The target is a UPF0033 domain-containing protein from Pseudomonadota.

Target sequence: MKQAADLVLDATGLDCPMPLLKARQALASLAEGQYLYVICTDPGSWRDFESFAAHTAHQLAGRRQEGDTWYYVLIKGC

Starting minibinder: MSKEDLKLLKIIYKNFPKYIDKGYPYEVIPYGDRYIIIFFEGKKYEYEFFFRIKDGKLRIVFIKYDLKTNNFEEIYDSKKSKLKIKLN

Predicted structure:
């Protein structure tokens, strides 16, 4: 990741909806504009974080898959 | 309000009356193959129900989220629980 994250959340081994809930919890600890990097192993997280960003003020700045691991960059919104 | 929304609300009221007052405001968030229904107890708690149908099976997860602390508690997960949800 080219940008240093303000917080890293390891959500590996968790299935829906736990990665989302932990990410929401982690974002609550951040100030607006700070970055959360999330690591998941549940393939359902791909759609989950897309929908989460669409229904909140937070931004999904990027996502990628590497093998059986999925990575997300979220930006804390208002 | 859709017929499917009403079905999901009835399931919640039937099975979780200890947590959910029928007068609580709520929001229904459908997207893709699932629904999230959130009930609001003032500015203290959100009662969040995640409904998903996968391979013809209904998965229900119920979370109590504390808005002051941002802690949450899993109250029920149909995949883990031996307690059966009453669908009628």
């Amino acid at each position: 990741m080219k940008q240093a994250a303000d917080l890293v959340l390891d959500a590996t081994g968790l299935d829906c909806p736990m990665p989302l809930l932990k990410a929401r919890q982690a974002l609550a600890s951040l100030a607006e504009g700070q970055y959360l990097y999330v690591i998941c192993t549940d393939p359902g997280s791909w759609r989950d974080f897309e929908s989460f960003a669409a229904h909140t003020a937070h931004q999904l700045a990027g996502r990628r898959q590497e093998g059986d691991t999925w990575y997300y960059v979220l930006i804390k919104g208002c | 309000m859709s017929k499917e929304d009403l079905k999901l609300l009835k399931i919640i009221y039937k099975n979780f009356p200890k947590y959910i007052d029928k007068g609580y405001p709520y929001e229904v968030i459908p997207y893709g193959d699932r629904y999230i229904i959130i009930f609001f107890e003032g500015k203290k708690y959100e009662y969040e129900f995640f409904f998903r149908i996968k391979d013809g099976k209904l998965r229900i997860v119920f979370i109590k989220y504390d808005l002051k602390t941002n802690n949450f508690e899993e109250i029920y997960d149909s995949k883990k629980s031996k307690l059966k949800i009453k669908l009628n």

All structures and binding changes here are computed predictions, not lab measurements.

## Mutant 1

The thing to know about leucine in place of the binder's Tyr65 is that it weakens predicted binding. Tyrosine, on strand 4, lies against target Arg24, while leucine finds no steady partner. Binder Glu46 also loses its salt bridge to that arginine, though binder Phe72 gains contact with target Met18. Leucine may lack the ring's reach and flat surface.

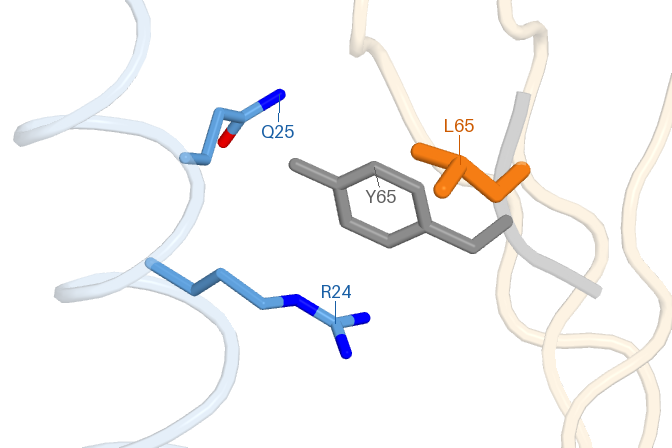
Leucine (orange) in place of the binder's Tyr65 (gray), with target Arg24 and Gln25 (blue). Only one of the repeated predictions is pictured each time, with dashes for its possible hydrogen bonds; the discussion ignores those that don't recur across predictions.

## Mutant 2

Putting aspartate in place of Glu48, threonine in place of Asn70, proline in place of Asn71 and aspartate in place of Glu74 in the binder disfavors predicted binding. Asp48 keeps the salt bridge to target Arg24, but the binder shifts, and positions 70 and 71 on strand 5 lose their hydrogen bonds to target Gln25. Proline may distort that strand, though its effect isn't isolated.

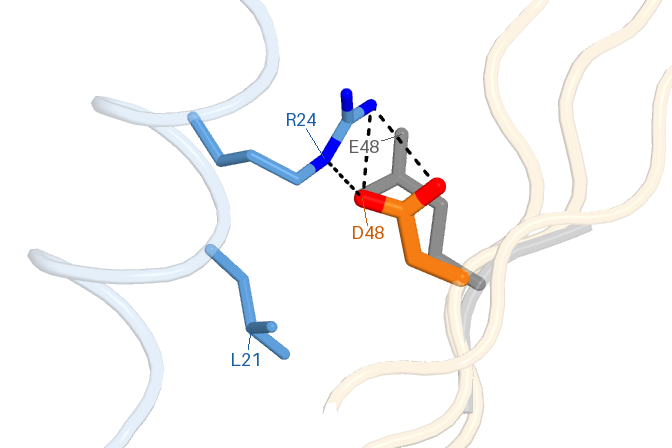
Aspartate in place of Glu48 near target Leu21 and Arg24, with the old binder overlaid on the new pose.

## Mutant 3

Once the binder has valine in place of Tyr31, methionine in place of Gly32, glutamine in place of Arg34 and isoleucine in place of Phe72, binding is expected to fall sharply. No reliable complex emerges. In the parent sequence, Tyr31 touches target Ser51, Arg34 pairs with target Asp48, and Phe72 covers target Leu21, Lys22 and Gln25, so several losses could contribute.

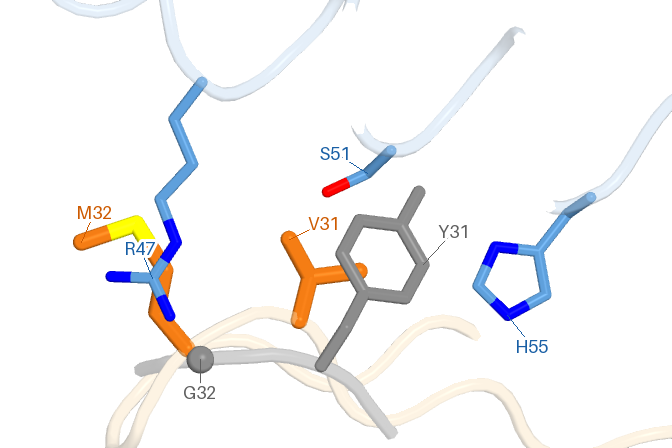
Valine and methionine in place of Tyr31 and Gly32, overlaid on the parent pose near target Arg47, Ser51 and His55.

## Mutant 4

A binder with leucine in place of Ile29, leucine in place of Arg52, glutamine in place of Asn71 and serine in place of Phe72 is predicted to associate far less readily than the parent sequence. Its placement is uncertain. Small, polar serine probably cannot cover the target helix as phenylalanine does, but the other mutations alter residues touching target His55, Cys16 and Gln25.

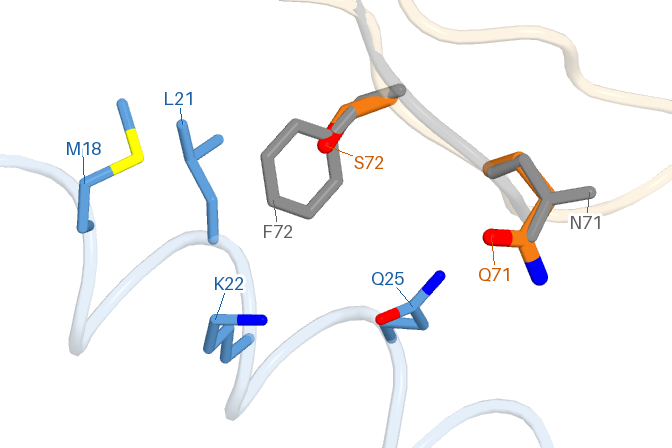
Serine and glutamine in place of Phe72 and Asn71, overlaid on the parent pose near target Leu21, Lys22 and Gln25.

## Mutant 5

What matters about lysine in place of Gly32 and phenylalanine in place of Glu48 is that together they greatly weaken the binder's predicted interaction, leaving no dependable pose. Phenylalanine cannot form glutamate's salt bridge with target Arg24, and the lysine may be repelled by target Arg47.

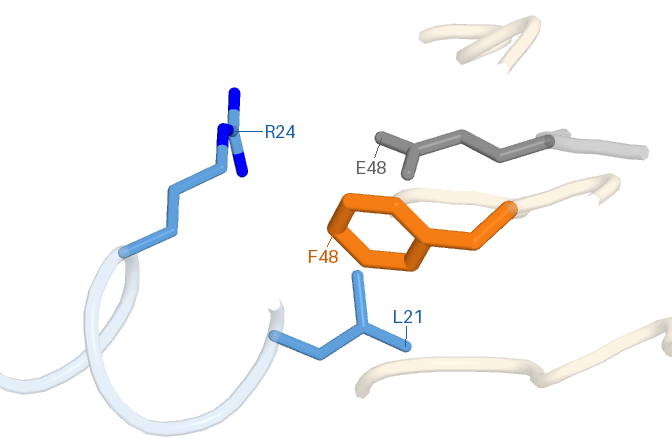
Phenylalanine in place of Glu48, with target Leu21 and Arg24.

## Mutant 6

Lysine in place of Gly32 and aspartate in place of Asn70 in the binder strongly disfavor modelled binding. Asn70 normally touches target Ala28 and makes a backbone hydrogen bond to target Gln25. Lysine near target Arg47 is again a suspect, but without a trustworthy pose or a single mutant, the cause stays open.

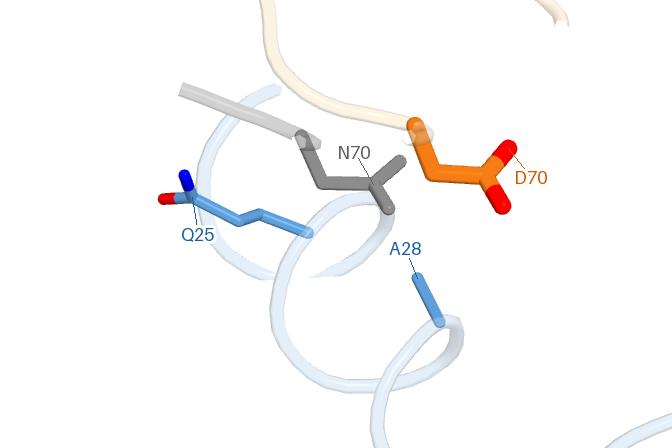
Aspartate in place of Asn70, with target Gln25 and Ala28.

## Mutant 7

With glutamate in place of the binder's Asp33 and glutamine in place of its Asn70, binding is expected to decrease. Both side chains grow by one carbon. Gln70 still touches target Ala28 but loses the backbone hydrogen bond to target Gln25, while position 33 loses a glancing contact with target Arg47. The longer chains may simply fit less well.

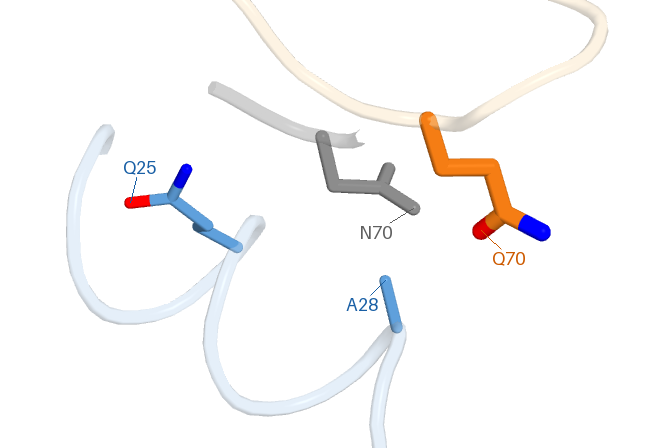
Glutamine in place of Asn70, with target Gln25 and Ala28.

## Mutant 8

The binder carrying aspartate in place of Glu48 and phenylalanine in place of Glu74 is predicted to associate much less readily, and cannot be placed reliably. Aspartate can still reach target Arg24 in mutant 2, so suspicion leans toward the bulky ring at 74, where glutamate only grazes target Met18.

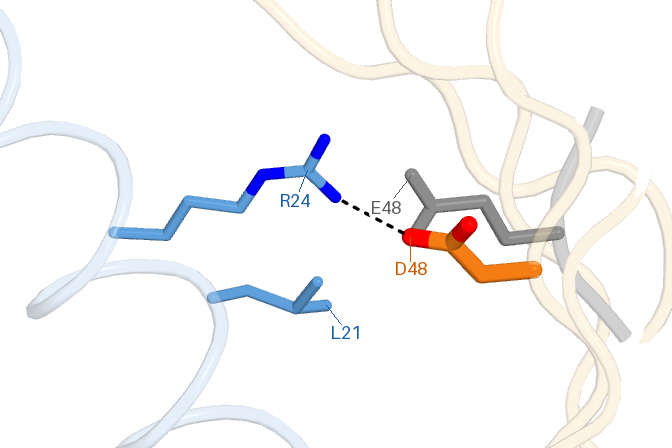
Aspartate in place of Glu48, with target Leu21 and Arg24.

## Mutant 9

The point about histidine in place of both Tyr31 and Arg34, threonine in place of Glu46 and lysine in place of Arg59 is that the binder's predicted affinity stays about the same. Salt bridges to target Asp48 and Arg24 go, as does a hydrogen bond to the backbone of target Cys16. New packing may compensate: His31 meets target Asp48 and Ser51, and His34 meets target Cys16. The parent sequence stays.

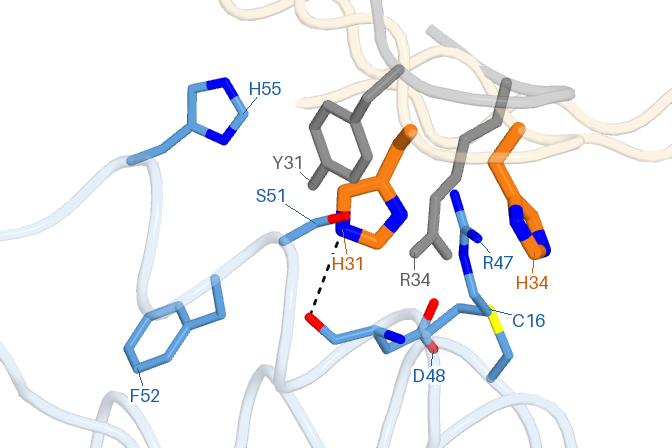
Histidines in place of Tyr31 and Arg34, with target Cys16, Asp48 and Ser51.

## Mutant 10

Methionine in place of Phe50, on the binder's strand 3, disfavors predicted binding. Phenylalanine rests on target Pro17 and Leu21, whereas methionine touches target Cys16 instead. A rigid ring seems to cover this hydrophobic patch better than a flexible chain.

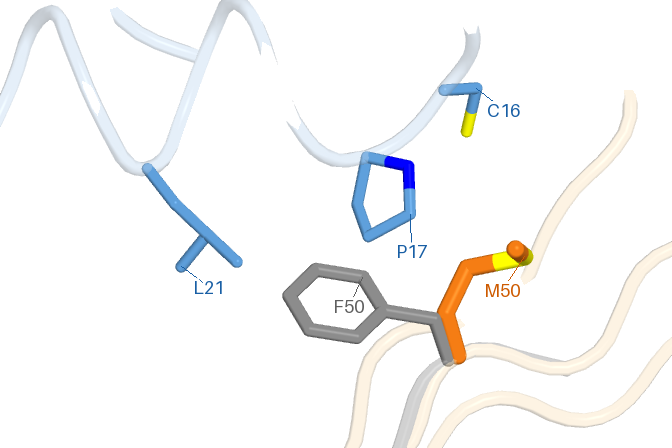
Methionine in place of Phe50, with target Cys16, Pro17 and Leu21.

## Mutant 11

Once the binder has leucine in place of Glu48 and tryptophan in place of Tyr65, binding is expected to increase. Tyrosine touches only target Arg24, while the larger indole spans target Leu21, Arg24 and Gln25. That coverage plausibly outweighs losing Glu48's salt bridge and binder Phe72's contact with target Lys22, although neither mutation is tested alone. Both enter the parent sequence.

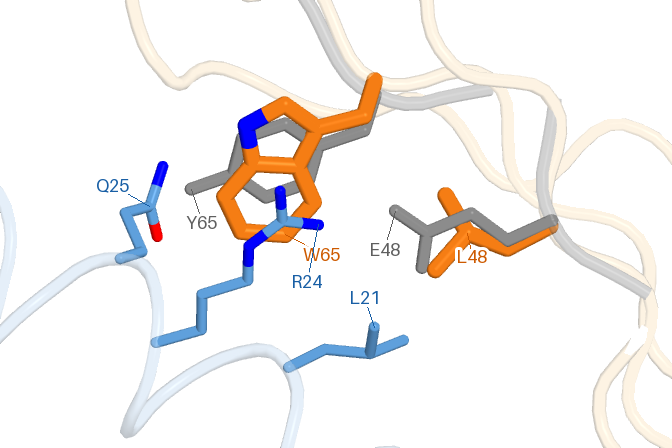
Tryptophan and leucine in place of Tyr65 and Glu48, with target Leu21, Arg24 and Gln25.

## Mutant 12

With serine in place of Pro30, the binder is predicted to associate more readily, and this mutation is kept. The contacts don't explain why: a faint touch on target His55 disappears, as does a salt bridge from binder Arg59 to target Asp15. Removing proline might relax strand 1.

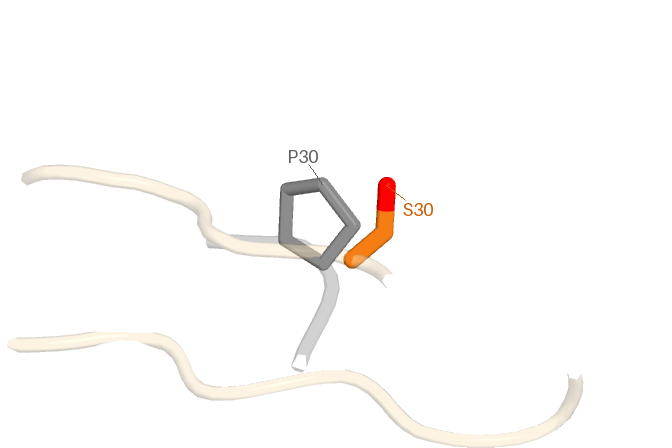
Serine in place of Pro30, with no target residue close enough to show.

## Mutant 13

The thing to know about tyrosine in place of Asn15, aspartate in place of Gly32, tyrosine in place of Phe40 and aspartate in place of Glu41 is that they strengthen the binder's predicted interaction. Glycine hardly reaches target Arg47 from its loop, but Asp32 packs against it and forms a salt bridge. That is the likeliest cause, since the other three make no lasting target contact, but it isn't isolated. All four carry forward.

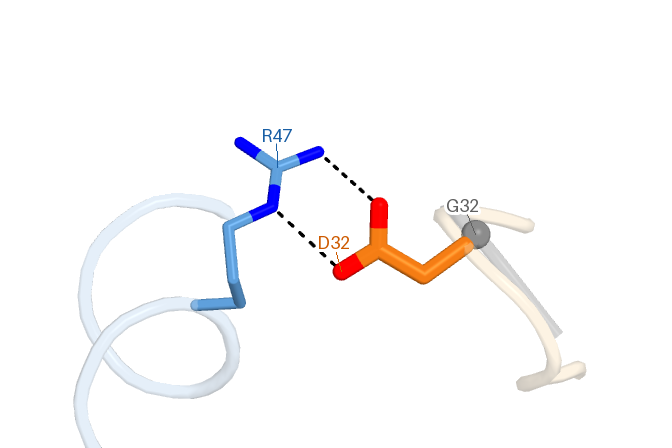
Aspartate in place of Gly32, with target Arg47.

## Mutant 14

Valine in place of Tyr31 and aspartate in place of Arg59 in the binder strongly disfavor computed binding. By now Tyr31 lies across target Arg47, Asp48 and Ser51 and hydrogen bonds to that aspartate, while short valine scarcely reaches the helix. Binder Lys79 also loses its salt bridge to target Asp15, perhaps disturbed by the charge reversal at 59.

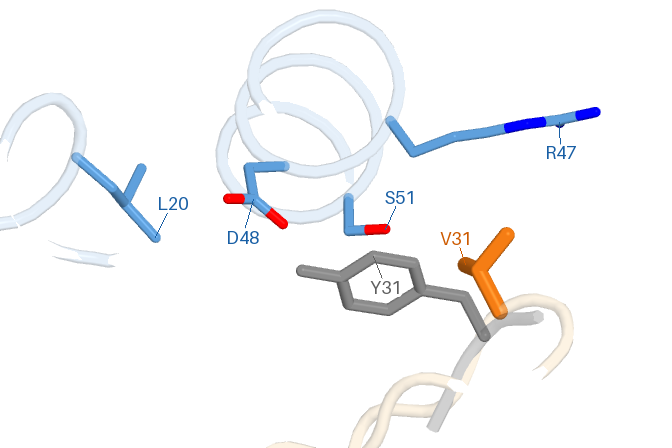
Valine in place of Tyr31, with target Arg47, Asp48 and Ser51.

## Mutant 15

With lysine in place of the binder's Trp65, binding is expected to drop far below that of the parent sequence, and no convincing complex forms. Lysine presumably cannot reproduce the indole's broad packing, and it would bring positive charge beside target Arg24.

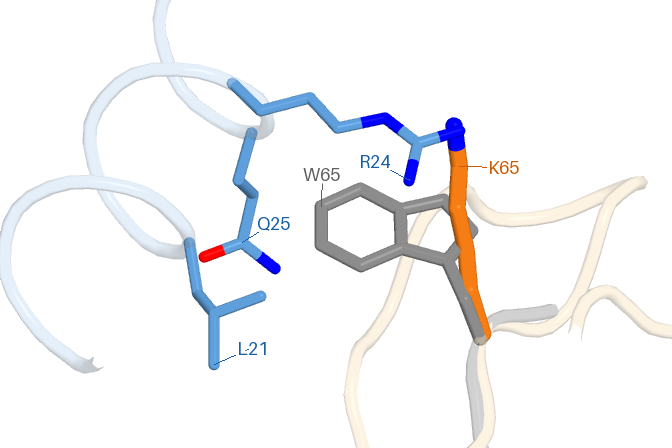
Lysine in place of Trp65, overlaid on the parent pose near target Leu21, Arg24 and Gln25.

## Mutant 16

A binder with glycine in place of Asp32 and tyrosine in place of Trp65 is predicted to associate less readily. These reversions remove the salt bridge to target Arg47 and shrink position 65's footprint to target Arg24. Binder Phe72 also lets go of target Gln25. Either mutation, or both, could be responsible.

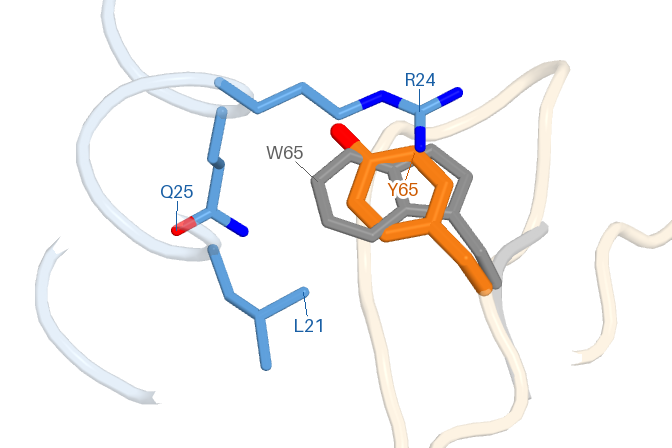
Tyrosine in place of Trp65, with target Leu21, Arg24 and Gln25.

## Mutant 17

What to note about threonine in place of Val61 and asparagine in place of Lys79 is that they leave the binder's predicted interaction roughly unchanged. Threonine, branched like valine, still sits on target Pro17. Asparagine loses the salt bridge to target Asp15, which suggests that pairing is dispensable. Neither mutation is kept.

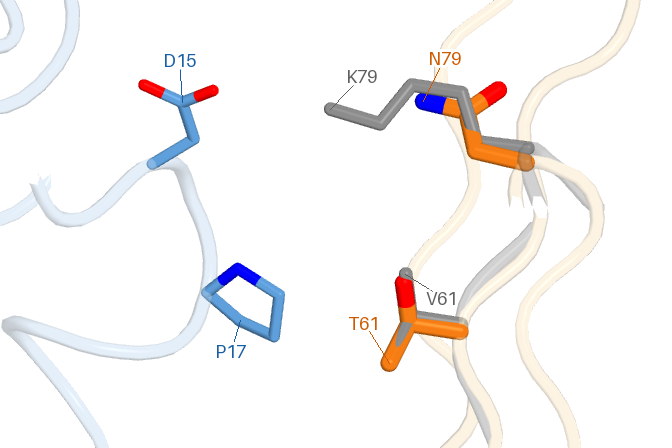
Threonine and asparagine in place of Val61 and Lys79, with target Asp15 and Pro17.

## What this target wants

The best design is mutant 13, with a confidently modelled interface and far better predicted binding than the start: MSKEDLKLLKIIYKYFPKYIDKGYPYEVISYDDRYIIIFYDGKKYEYLFFFRIKDGKLRIVFIKWDLKTNNFEEIYDSKKSKLKIKLN

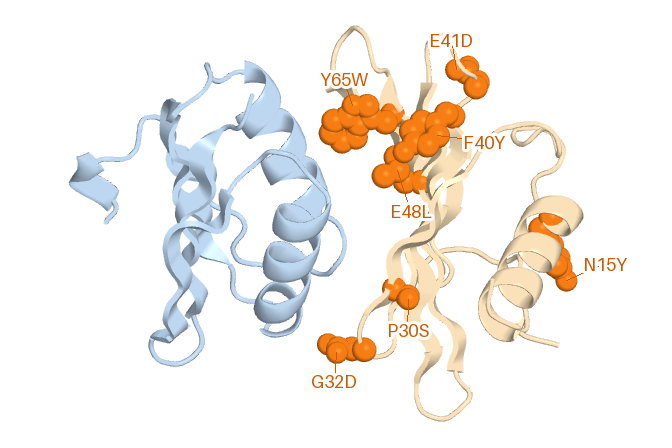
The final complex, with the target pale blue, the binder pale orange and side chains that differ from the start as orange spheres.

The predictions favor aromatic coverage of the target from Pro17 to Gln25. At binder position 65, the best design has tryptophan, which arrives alongside Leu48. Phenylalanine beats methionine at 50, while binder Ile63 and Phe72 add packing around target Leu21. Binder Asn70 and Asn71 hydrogen bond to target Gln25, and every mutant altering positions 70 to 72 fares worse, though always with other mutations present.

Around target Arg47 and Asp48, the predictions favor a polar ring at binder position 31 and probably an acid at 32. Serine is preferred to proline at 30.

They disfavor leucine or lysine at 65 and, on evidence from combined mutations only, valine at 31 and lysine at 32. Several salt bridges look negotiable, including those from binder positions 34, 46 and 79, so the aromatic packing is the first thing to preserve.